# Substitutions in a nanobody designed against a DUF2442 domain-containing protein

The target was a bacterial DUF2442 domain-containing protein.

Target sequence: MIRRIQKFEALPELQLFVRFDDGKAVVYDVLDDVRDIPSYAPLETVPGLFAQVQLDQSRTCVFWNEDIDLPSDVIYDFGREVSDSTTSIES

Starting nanobody (numbered sequentially along the chain): QVQLQESGGGLVQAGGSLRLSCAASGNTSRLIALGWYRQAPGKEREFVAAIKINGKAKYADSVKGRFTISRDNAKNTVYLQMNSLKPEDTAVYYCASGNRLYWGQGTQVTVSS

Co-folded model of the target and the binder:
């Protein structure tokens, strides 16, 4: 089953909100990956890079550059599920 | 491009064990996670387990406590240790990468009662 991303948003502290076509929504902690994956370090050390996250054409991957990407299945499986109906943009 | 090759499937009695392997080759430098899926005849492919490069693992509820996924990053290989097998675990098991949509050809696991 292909998990396609319907909506995504960069949040403070290197988190991603992601909603999938099946209605599941998660908050995924990218900081955890930065701590463990050296090639992800620029997400923390380069100002503004994290906020420039993009979705690929098939909606199955988010990416920041050619060296840093994150598959939708990883976000789906390892993100913390949240309620989309009660998840507002938080300040 | 990534190639995935499963091995280790076979026939086993209920309560038995098998260990599956998935070797990744090709352009593997950006594989953050690998996982296992399974498909029984006439059913949709379902998630079994996945592991991130940092060792964090996720399991389907139906296999928790019985299956263990592990990764050897130096060999680009992921293992699925399957214990306490049940007839309902019978399926073709596929290794898959995340967003790269790469799948192995599958390995048959058959658990007889």
């Amino acid at each position: 089953m292909i998990r396609r991303i319907q909506k995504f948003e960069a949040l403070p502290e290197l988190q991603l909100f992601v909603r999938f076509d099946d209605g599941k929504a998660v908050v995924y902690d990218v900081l955890d990956d930065v701590r463990d994956i050296p090639s992800y370090a620029p997400l923390e050390t380069v100002p503004g890079l994290f906020a420039q996250v993009q979705l690929d054409q098939s909606r199955t991957c988010v990416f920041w550059n050619e060296d840093i990407d994150l598959p939708s299945d990883v976000i789906y499986d390892f993100g913390r599920e949240v309620s989309d109906s009660t998840t507002s943009i938080e300040s | 491009q990534v190639q995935l090759q499963e091995s280790g499937g076979g026939l086993v009695q209920a309560g038995g064990s098998l260990r599956l392997s998935c070797a990744a080759s090709g352009n593997t430098s950006r594989l953050i996670a690998l996982g296992w899926y399974r498909q029984a005849p006439g059913k949709e492919r379902e998630f079994v387990a996945a592991i991130k490069i940092n060792g964090k693992a996720k399991y389907a509820d139906s296999v928790k406590g019985r299956f263990t996924i592990s990764r050897d990053n130096a060999k680009n290989t992921v293992y699925l240790q399957m214990n306490s097998l049940k007839p309902e675990d019978t399926a073709v098991y596929y290794c898959a990468s995340g967003n790269r949509l790469y799948w192995g050809q599958g390995t048959q696991v058959t658990v007889s009662s």

All structures and effects described here were computed, and binding was never measured.

## Trial 1: Ile51Glu/Lys52Arg

The Ile51Glu/Lys52Arg variant, altered in CDR2, was predicted to bind less tightly than the baseline, here the starting design. Binder Lys52 had formed a salt bridge with target Asp33, hydrogen-bonded to Tyr28 and rested against Phe78, which binder Ile51 only grazed. The variant could not be placed reliably on the target. Arginine preserved the charge but was bulkier, while glutamate added negative charge near an acidic surface; either could have been responsible.

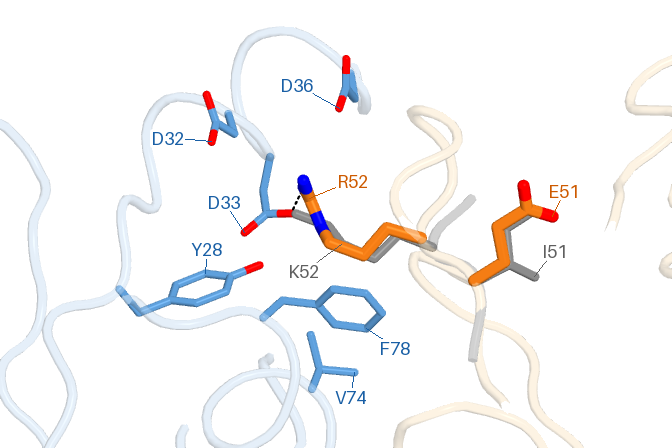
Ile51Glu/Lys52Arg near target Tyr28, Asp33 and Phe78, with old side chains in gray, new ones in orange and target residues in blue. Dashes in these pictures mark polar contacts in a single prediction; the text counts only contacts that most of the models share.

## Trial 2: Ala33Val/Asn99Asp

The modelled complex with the Ala33Val/Asn99Asp variant was weaker than the baseline complex. Binder Ala33 (CDR1) had brushed target Val74, and binder Asn99 (CDR3) had lain against target Pro71. No dependable binding mode emerged. Crowding by valine and repulsion between the new aspartate and target Asp73 were both plausible, but could not be separated.

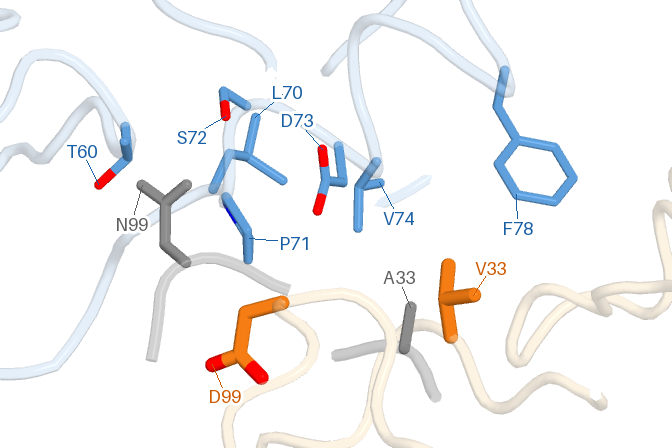
Ala33Val/Asn99Asp near target Pro71, Asp73 and Val74.

## Trial 3: Lys52Phe

When Lys52Phe was introduced into CDR2, predicted binding was greatly weakened, and the nanobody's position became uncertain. A phenyl ring could offer hydrophobic contact to target Phe78, but could replace neither the lysine's salt bridge to target Asp33 nor its hydrogen bond to Tyr28.

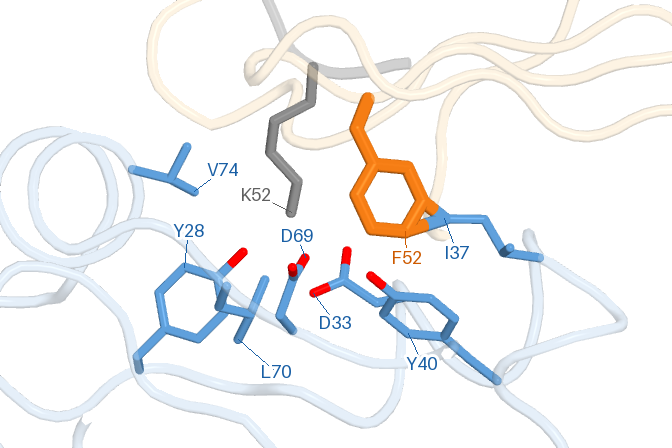
Lys52Phe near target Tyr28, Asp33 and Val74.

## Trial 4: Ile32Thr

Taken alone, Ile32Thr in CDR1 was expected to give looser binding than the baseline. The binder's isoleucine had nestled against target Ile37 and Tyr40, whereas the variant had no well-defined placement. Threonine is also β-branched, so its smaller size and polar hydroxyl were the likely liabilities on this hydrophobic patch.

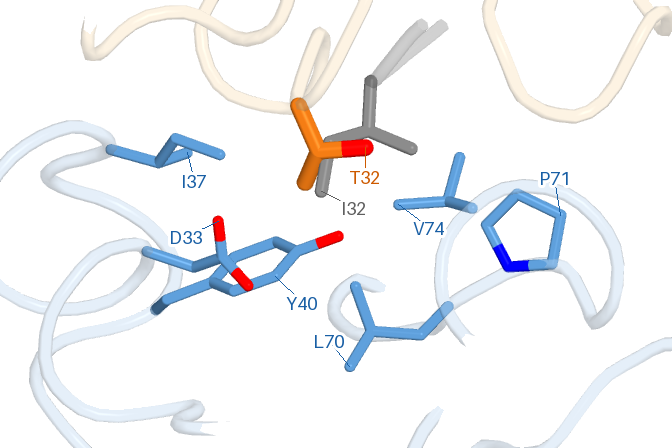
Ile32Thr near target Ile37, Tyr40 and Leu70.

## Trial 5: Arg100Phe

The complex with the Arg100Phe variant was predicted to be much tighter, and this design became the baseline. Arg100, in the binder's CDR3, had made no persistent contact, and the phenylalanine only skimmed target Met1. Neighbouring binder Asn99, however, left target Pro71 for Asp73, gaining a backbone hydrogen bond. The ring's own contact seemed too light to explain the gain, which may have reflected a reseating of the loop.

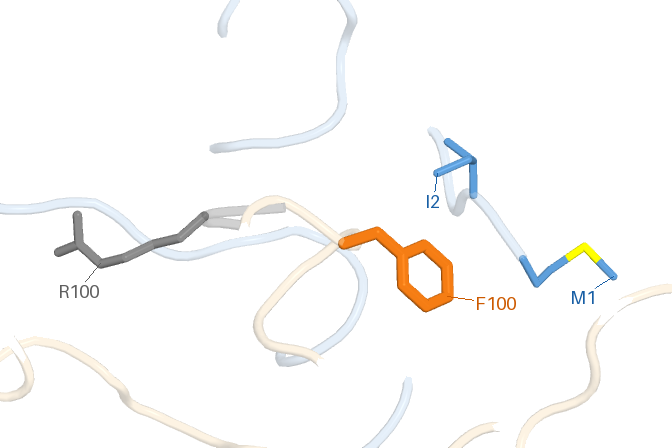
Arg100Phe near target Met1 and Ile2, with the old binder superposed on the new pose.

## Trial 6: Lys52Trp

Introducing Lys52Trp into the new baseline sharply reduced predicted binding and left no trustworthy model of the complex. Although tryptophan can donate a hydrogen bond, it is bulky and uncharged, and presumably could not take the CDR2 lysine's place among target Tyr28, Asp33 and Phe78.

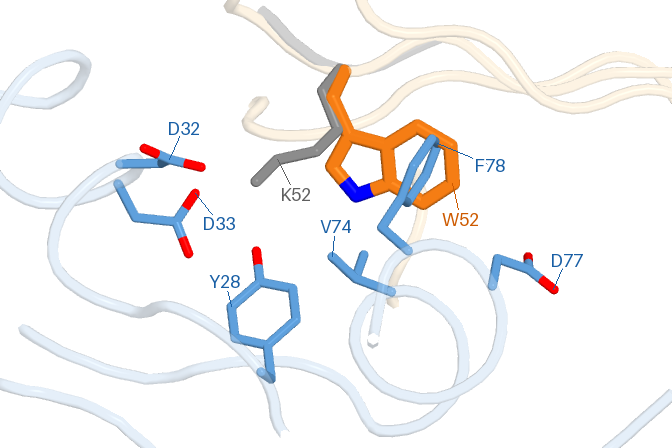
Lys52Trp near target Tyr28, Asp33 and Phe78, with the variant superposed on the earlier design's pose.

## Trial 7: Lys58Trp

On its own, Lys58Trp in CDR2 was predicted to bind far less tightly than the baseline. The binder's lysine had lain along target Asp77 and Phe78, close to the like-charged target Lys24. Tryptophan removed that potential repulsion, yet no reliable pose was found. A slender, flexible cation may have suited the surface beside Asp77 better than a rigid indole.

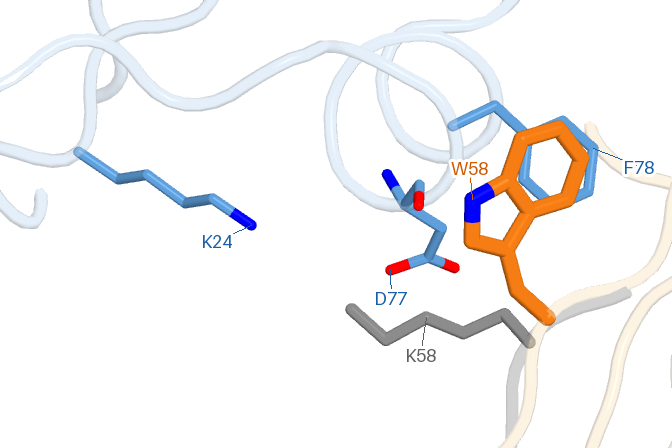
Lys58Trp near target Lys24, Asp77 and Phe78.

## Trial 8: Ile32Phe

The Ile32Phe complex was computed to be much weaker than that of the baseline. In CDR1, the isoleucine had touched target Ile37 and Leu70; the phenylalanine additionally reached Asp33, Tyr40, Pro71 and Val74, and binder Asn54 gained a hydrogen bond to target Asp36. These added contacts did not explain the loss, although the ring may have overfilled a site suited to a smaller side chain.

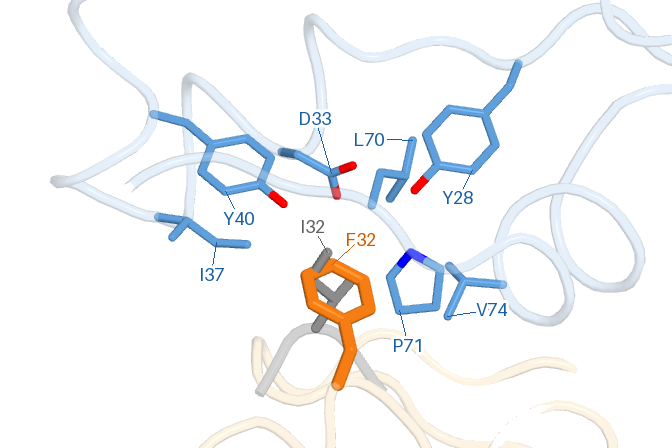
Ile32Phe near target Ile37, Tyr40, Leu70 and Val74.

## Trial 9: Asn99Gly

When Asn99Gly was introduced into CDR3, predicted binding improved, and the variant became the baseline. Glycine gave up the asparagine's hydrogen bonds to target Ser72 and the Thr60 backbone, but kept the main-chain hydrogen bond to Asp73. Binder Phe100 now settled against target Met1 and Asp73. Removing the side chain probably let the loop seat its aromatic ring more closely, outweighing the lost bonds.

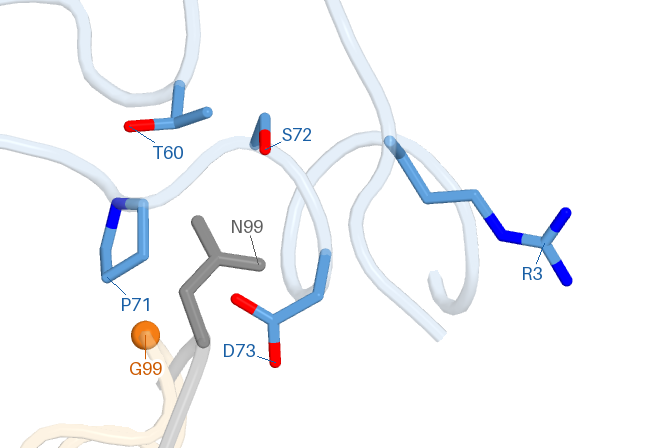
Asn99Gly near target Thr60, Ser72 and Asp73.

## Trial 10: Arg30Gly

By itself, Arg30Gly in CDR1 was expected to bind much less tightly than the baseline. The binder's arginine had formed a salt bridge with target Asp69 and lain against Asp67, hydrogen-bonding to its backbone. Glycine merely grazed target Ser39, and binder Lys58 lost contact with target Asp77. The loop appeared to have lost an anchor on this acidic stretch.

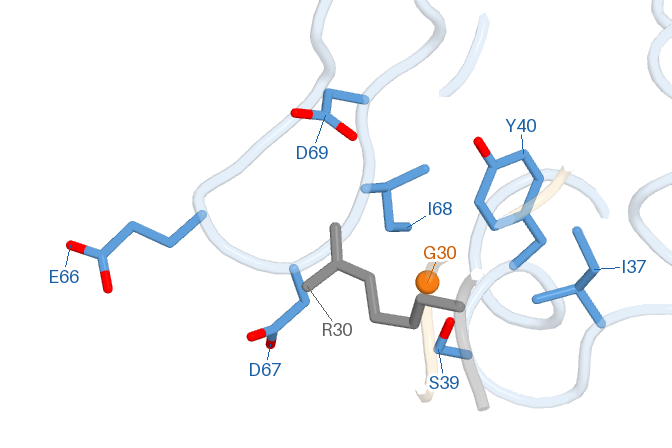
Arg30Gly near target Ser39, Asp67 and Asp69.

## Trial 11: Arg30Glu

The modelled Arg30Glu complex was less tight than the baseline complex. The glutamate lay against target Ile37 instead of engaging Asp67 and Asp69, and binder Ile32 exchanged target Tyr40 for Asp33 and Val74. Because charge reversal cost less than glycine had, charge was unlikely to be the whole explanation; contact with Ile37 may have partly compensated.

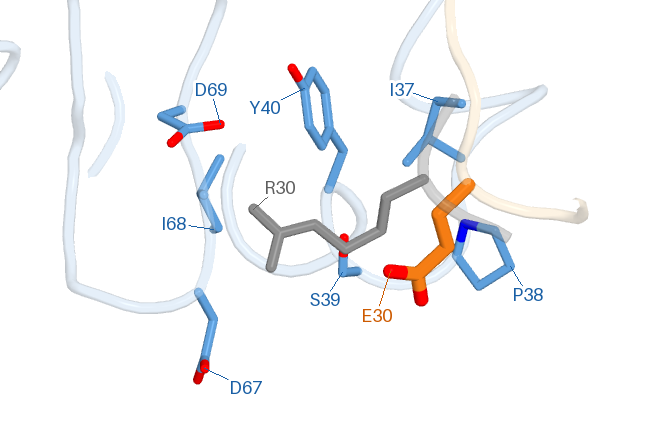
Arg30Glu near target Ile37, Asp67 and Asp69.

## Trial 12: Ser29Gly/Arg30Pro

With Ser29Gly/Arg30Pro in CDR1, predicted binding was weakened relative to the baseline. Binder position 29 lost its faint contact with target Ile37, while the proline leaned on that residue and could not reproduce the arginine's bonds to target Asp67 and Asp69. Their loss was a plausible cause, but both substitutions would also alter backbone flexibility.

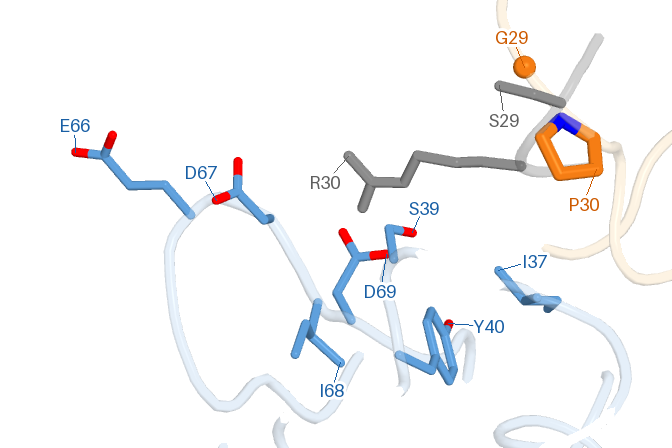
Ser29Gly/Arg30Pro near target Ile37, Asp67 and Asp69.

## Trial 13: Ile53Tyr/Lys58Tyr

The Ile53Tyr/Lys58Tyr variant, altered in CDR2, was predicted to bind far less tightly than the baseline. Binder Tyr53 kept the isoleucine's contact with target Asp36 and added Ile37, while binder Tyr58 retained target Asp77 but lost Phe78. Elsewhere, binder Arg30 lost its hydrogen bond to the target Asp67 backbone. The result echoed Lys58Trp, but could not be assigned to either tyrosine alone.

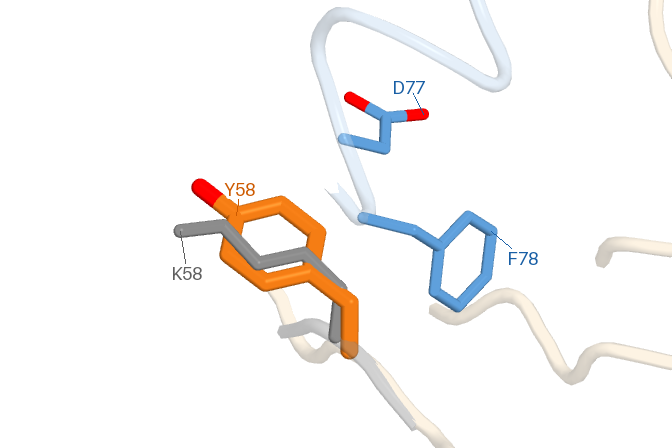
Lys58Tyr near target Asp77 and Phe78.

## Trial 14: Ile32Val/Gly98Ser

The complex with the Ile32Val/Gly98Ser variant was computed to be tighter, and it replaced the baseline. Binder position 32 (CDR1) moved from target Ile37 and Tyr40 to Leu70 and Val74, and binder Lys52 gained a salt bridge with target Asp32. Binder Ser98 (CDR3), like the glycine, only skirted target Pro71, Asp73 and Val74. Valine, similar to threonine in shape but nonpolar, may have fitted the patch well, although a contribution from serine could not be excluded.

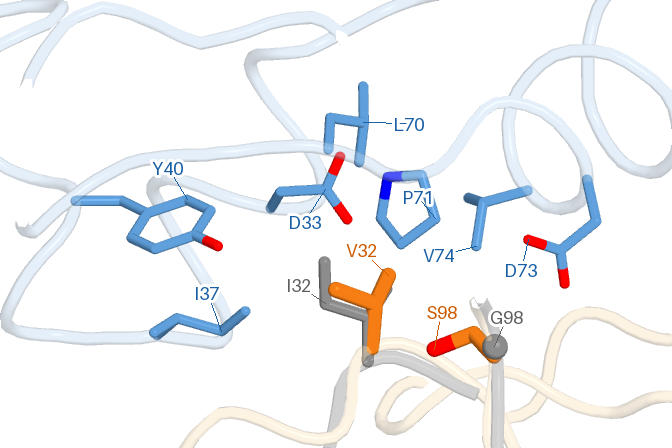
Ile32Val/Gly98Ser near target Ile37, Leu70, Pro71 and Val74.

## Trial 15: Lys52His

When Lys52His was introduced into the baseline, predicted binding fell steeply. The CDR2 histidine hydrogen-bonded to target Tyr28 and Asp33 and still touched Phe78, and binder Asn54 gained a hydrogen bond to target Asp32. The salt bridges to Asp32 and Asp33, however, were gone. Since histidine is mostly uncharged at neutral pH, this suggested that hydrogen bonds could not substitute for the lysine's charge.

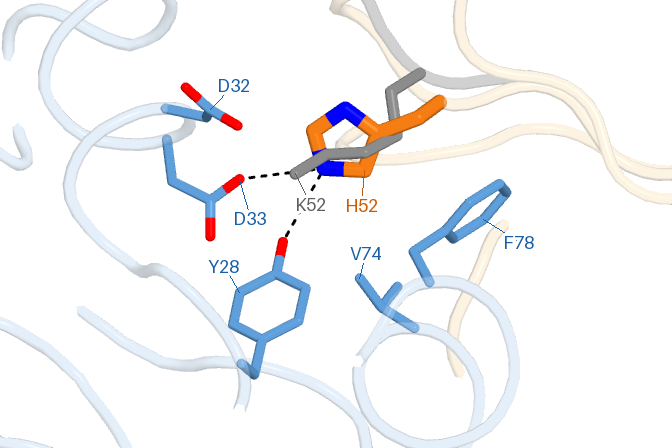
Lys52His near target Tyr28, Asp32, Asp33 and Phe78.

## Trial 16: Ile51Met/Lys52Asp

Taken together, Ile51Met/Lys52Asp in CDR2 were expected to give far looser binding than the baseline. No credible pose remained. Binder Ile51 had been only marginally in contact with target Phe78, whereas aspartate replaced the lysine that paired with target Asp32 and Asp33. Repulsion was a likely factor, though the methionine was not tested separately.

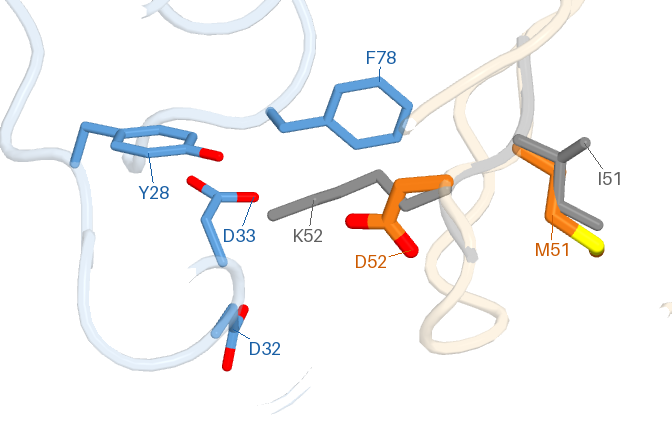
Ile51Met/Lys52Asp near target Asp32, Asp33 and Phe78, with the variant superposed on the earlier design's pose.

## Trial 17: Ser29Ala/Leu31Ile

The Ser29Ala/Leu31Ile complex was predicted to be tighter than that of the baseline, and both CDR1 substitutions were kept. Binder Ala29, like the serine, just brushed target Ile37, and neither residue at binder position 31 made a lasting contact. Binder Val32 gained contact with target Ile37, so the benefit may have arisen indirectly, through the shape of the loop.

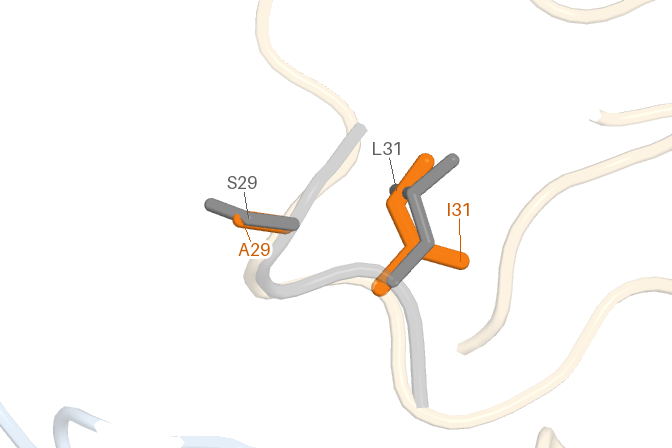
Ser29Ala/Leu31Ile, with no target residue close enough to be drawn.

## Trial 18: Phe100Val

Introducing Phe100Val into CDR3 greatly weakened predicted binding, and the baseline was retained. The phenylalanine had rested against target Met1, Ile2 and Asp73, but valine scarcely reached Met1 and Asp73. Binder framework residues Tyr37 and Arg45 also lost Met1, and binder Ile53 lost target Ile37. Valine was probably too short to sustain the cluster around the target's N-terminus.

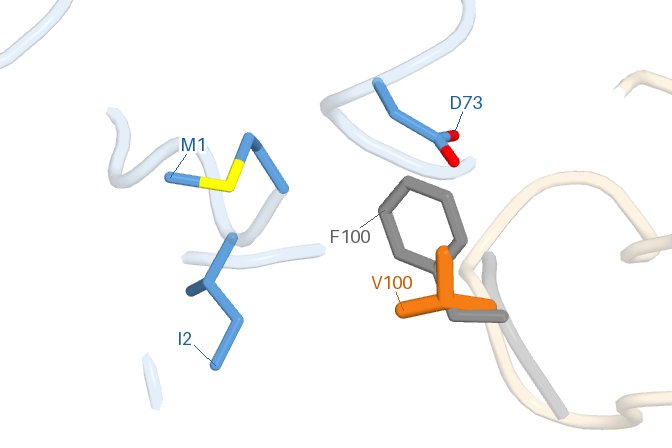
Phe100Val near target Met1, Ile2 and Asp73.

## Final design

The best design, from trial 17, carried Ser29Ala/Leu31Ile/Ile32Val/Gly98Ser/Asn99Gly/Arg100Phe. It was predicted to bind far more tightly than the starting nanobody, with a confidently modelled interface.

Final sequence: QVQLQESGGGLVQAGGSLRLSCAASGNTARIVALGWYRQAPGKEREFVAAIKINGKAKYADSVKGRFTISRDNAKNTVYLQMNSLKPEDTAVYYCASSGFLYWGQGTQVTVSS

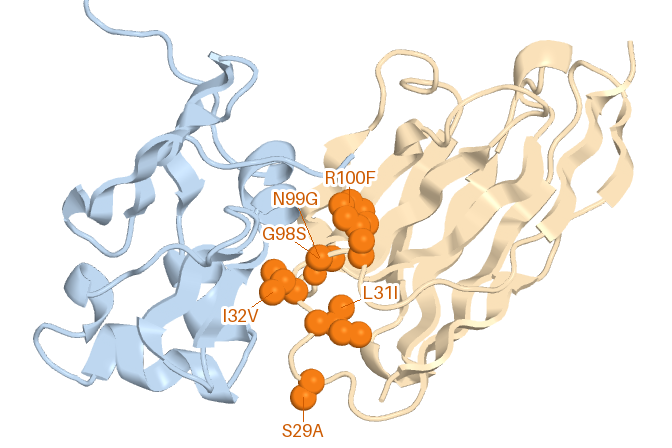
The whole final complex, with the target in pale blue, the binder in pale orange and side chains that differ from the start as orange spheres.

## What the predictions favored

The predictions favored positive side chains facing the target's acidic residues. Binder Lys52 paired with target Asp33 while contacting Tyr28 and Phe78, and every variant replacing it fared worse. Binder Arg30 was preferred at target Asp67, although its salt bridge to Asp69 was absent from the final model, and binder Lys58 was preferred beside target Asp77 and Phe78. Binder Lys56 paired with target Asp32 but was never varied.

At the hydrophobic sites, size appeared decisive. Target Ile37, Leu70 and Val74 were best served by a compact aliphatic residue at binder position 32, finally valine. Target Met1 and Ile2 favored phenylalanine at binder position 100, with framework Tyr37, Arg45 and Trp103 also meeting Met1. Glycine at binder position 99 sufficed for the backbone hydrogen bond to target Asp73.

The models argued against removing the charge at binder positions 30 or 52, placing aromatic rings at 32, 52 or 58, making position 32 polar, or shrinking Phe100. Additional contacts alone did not guarantee tighter predicted binding.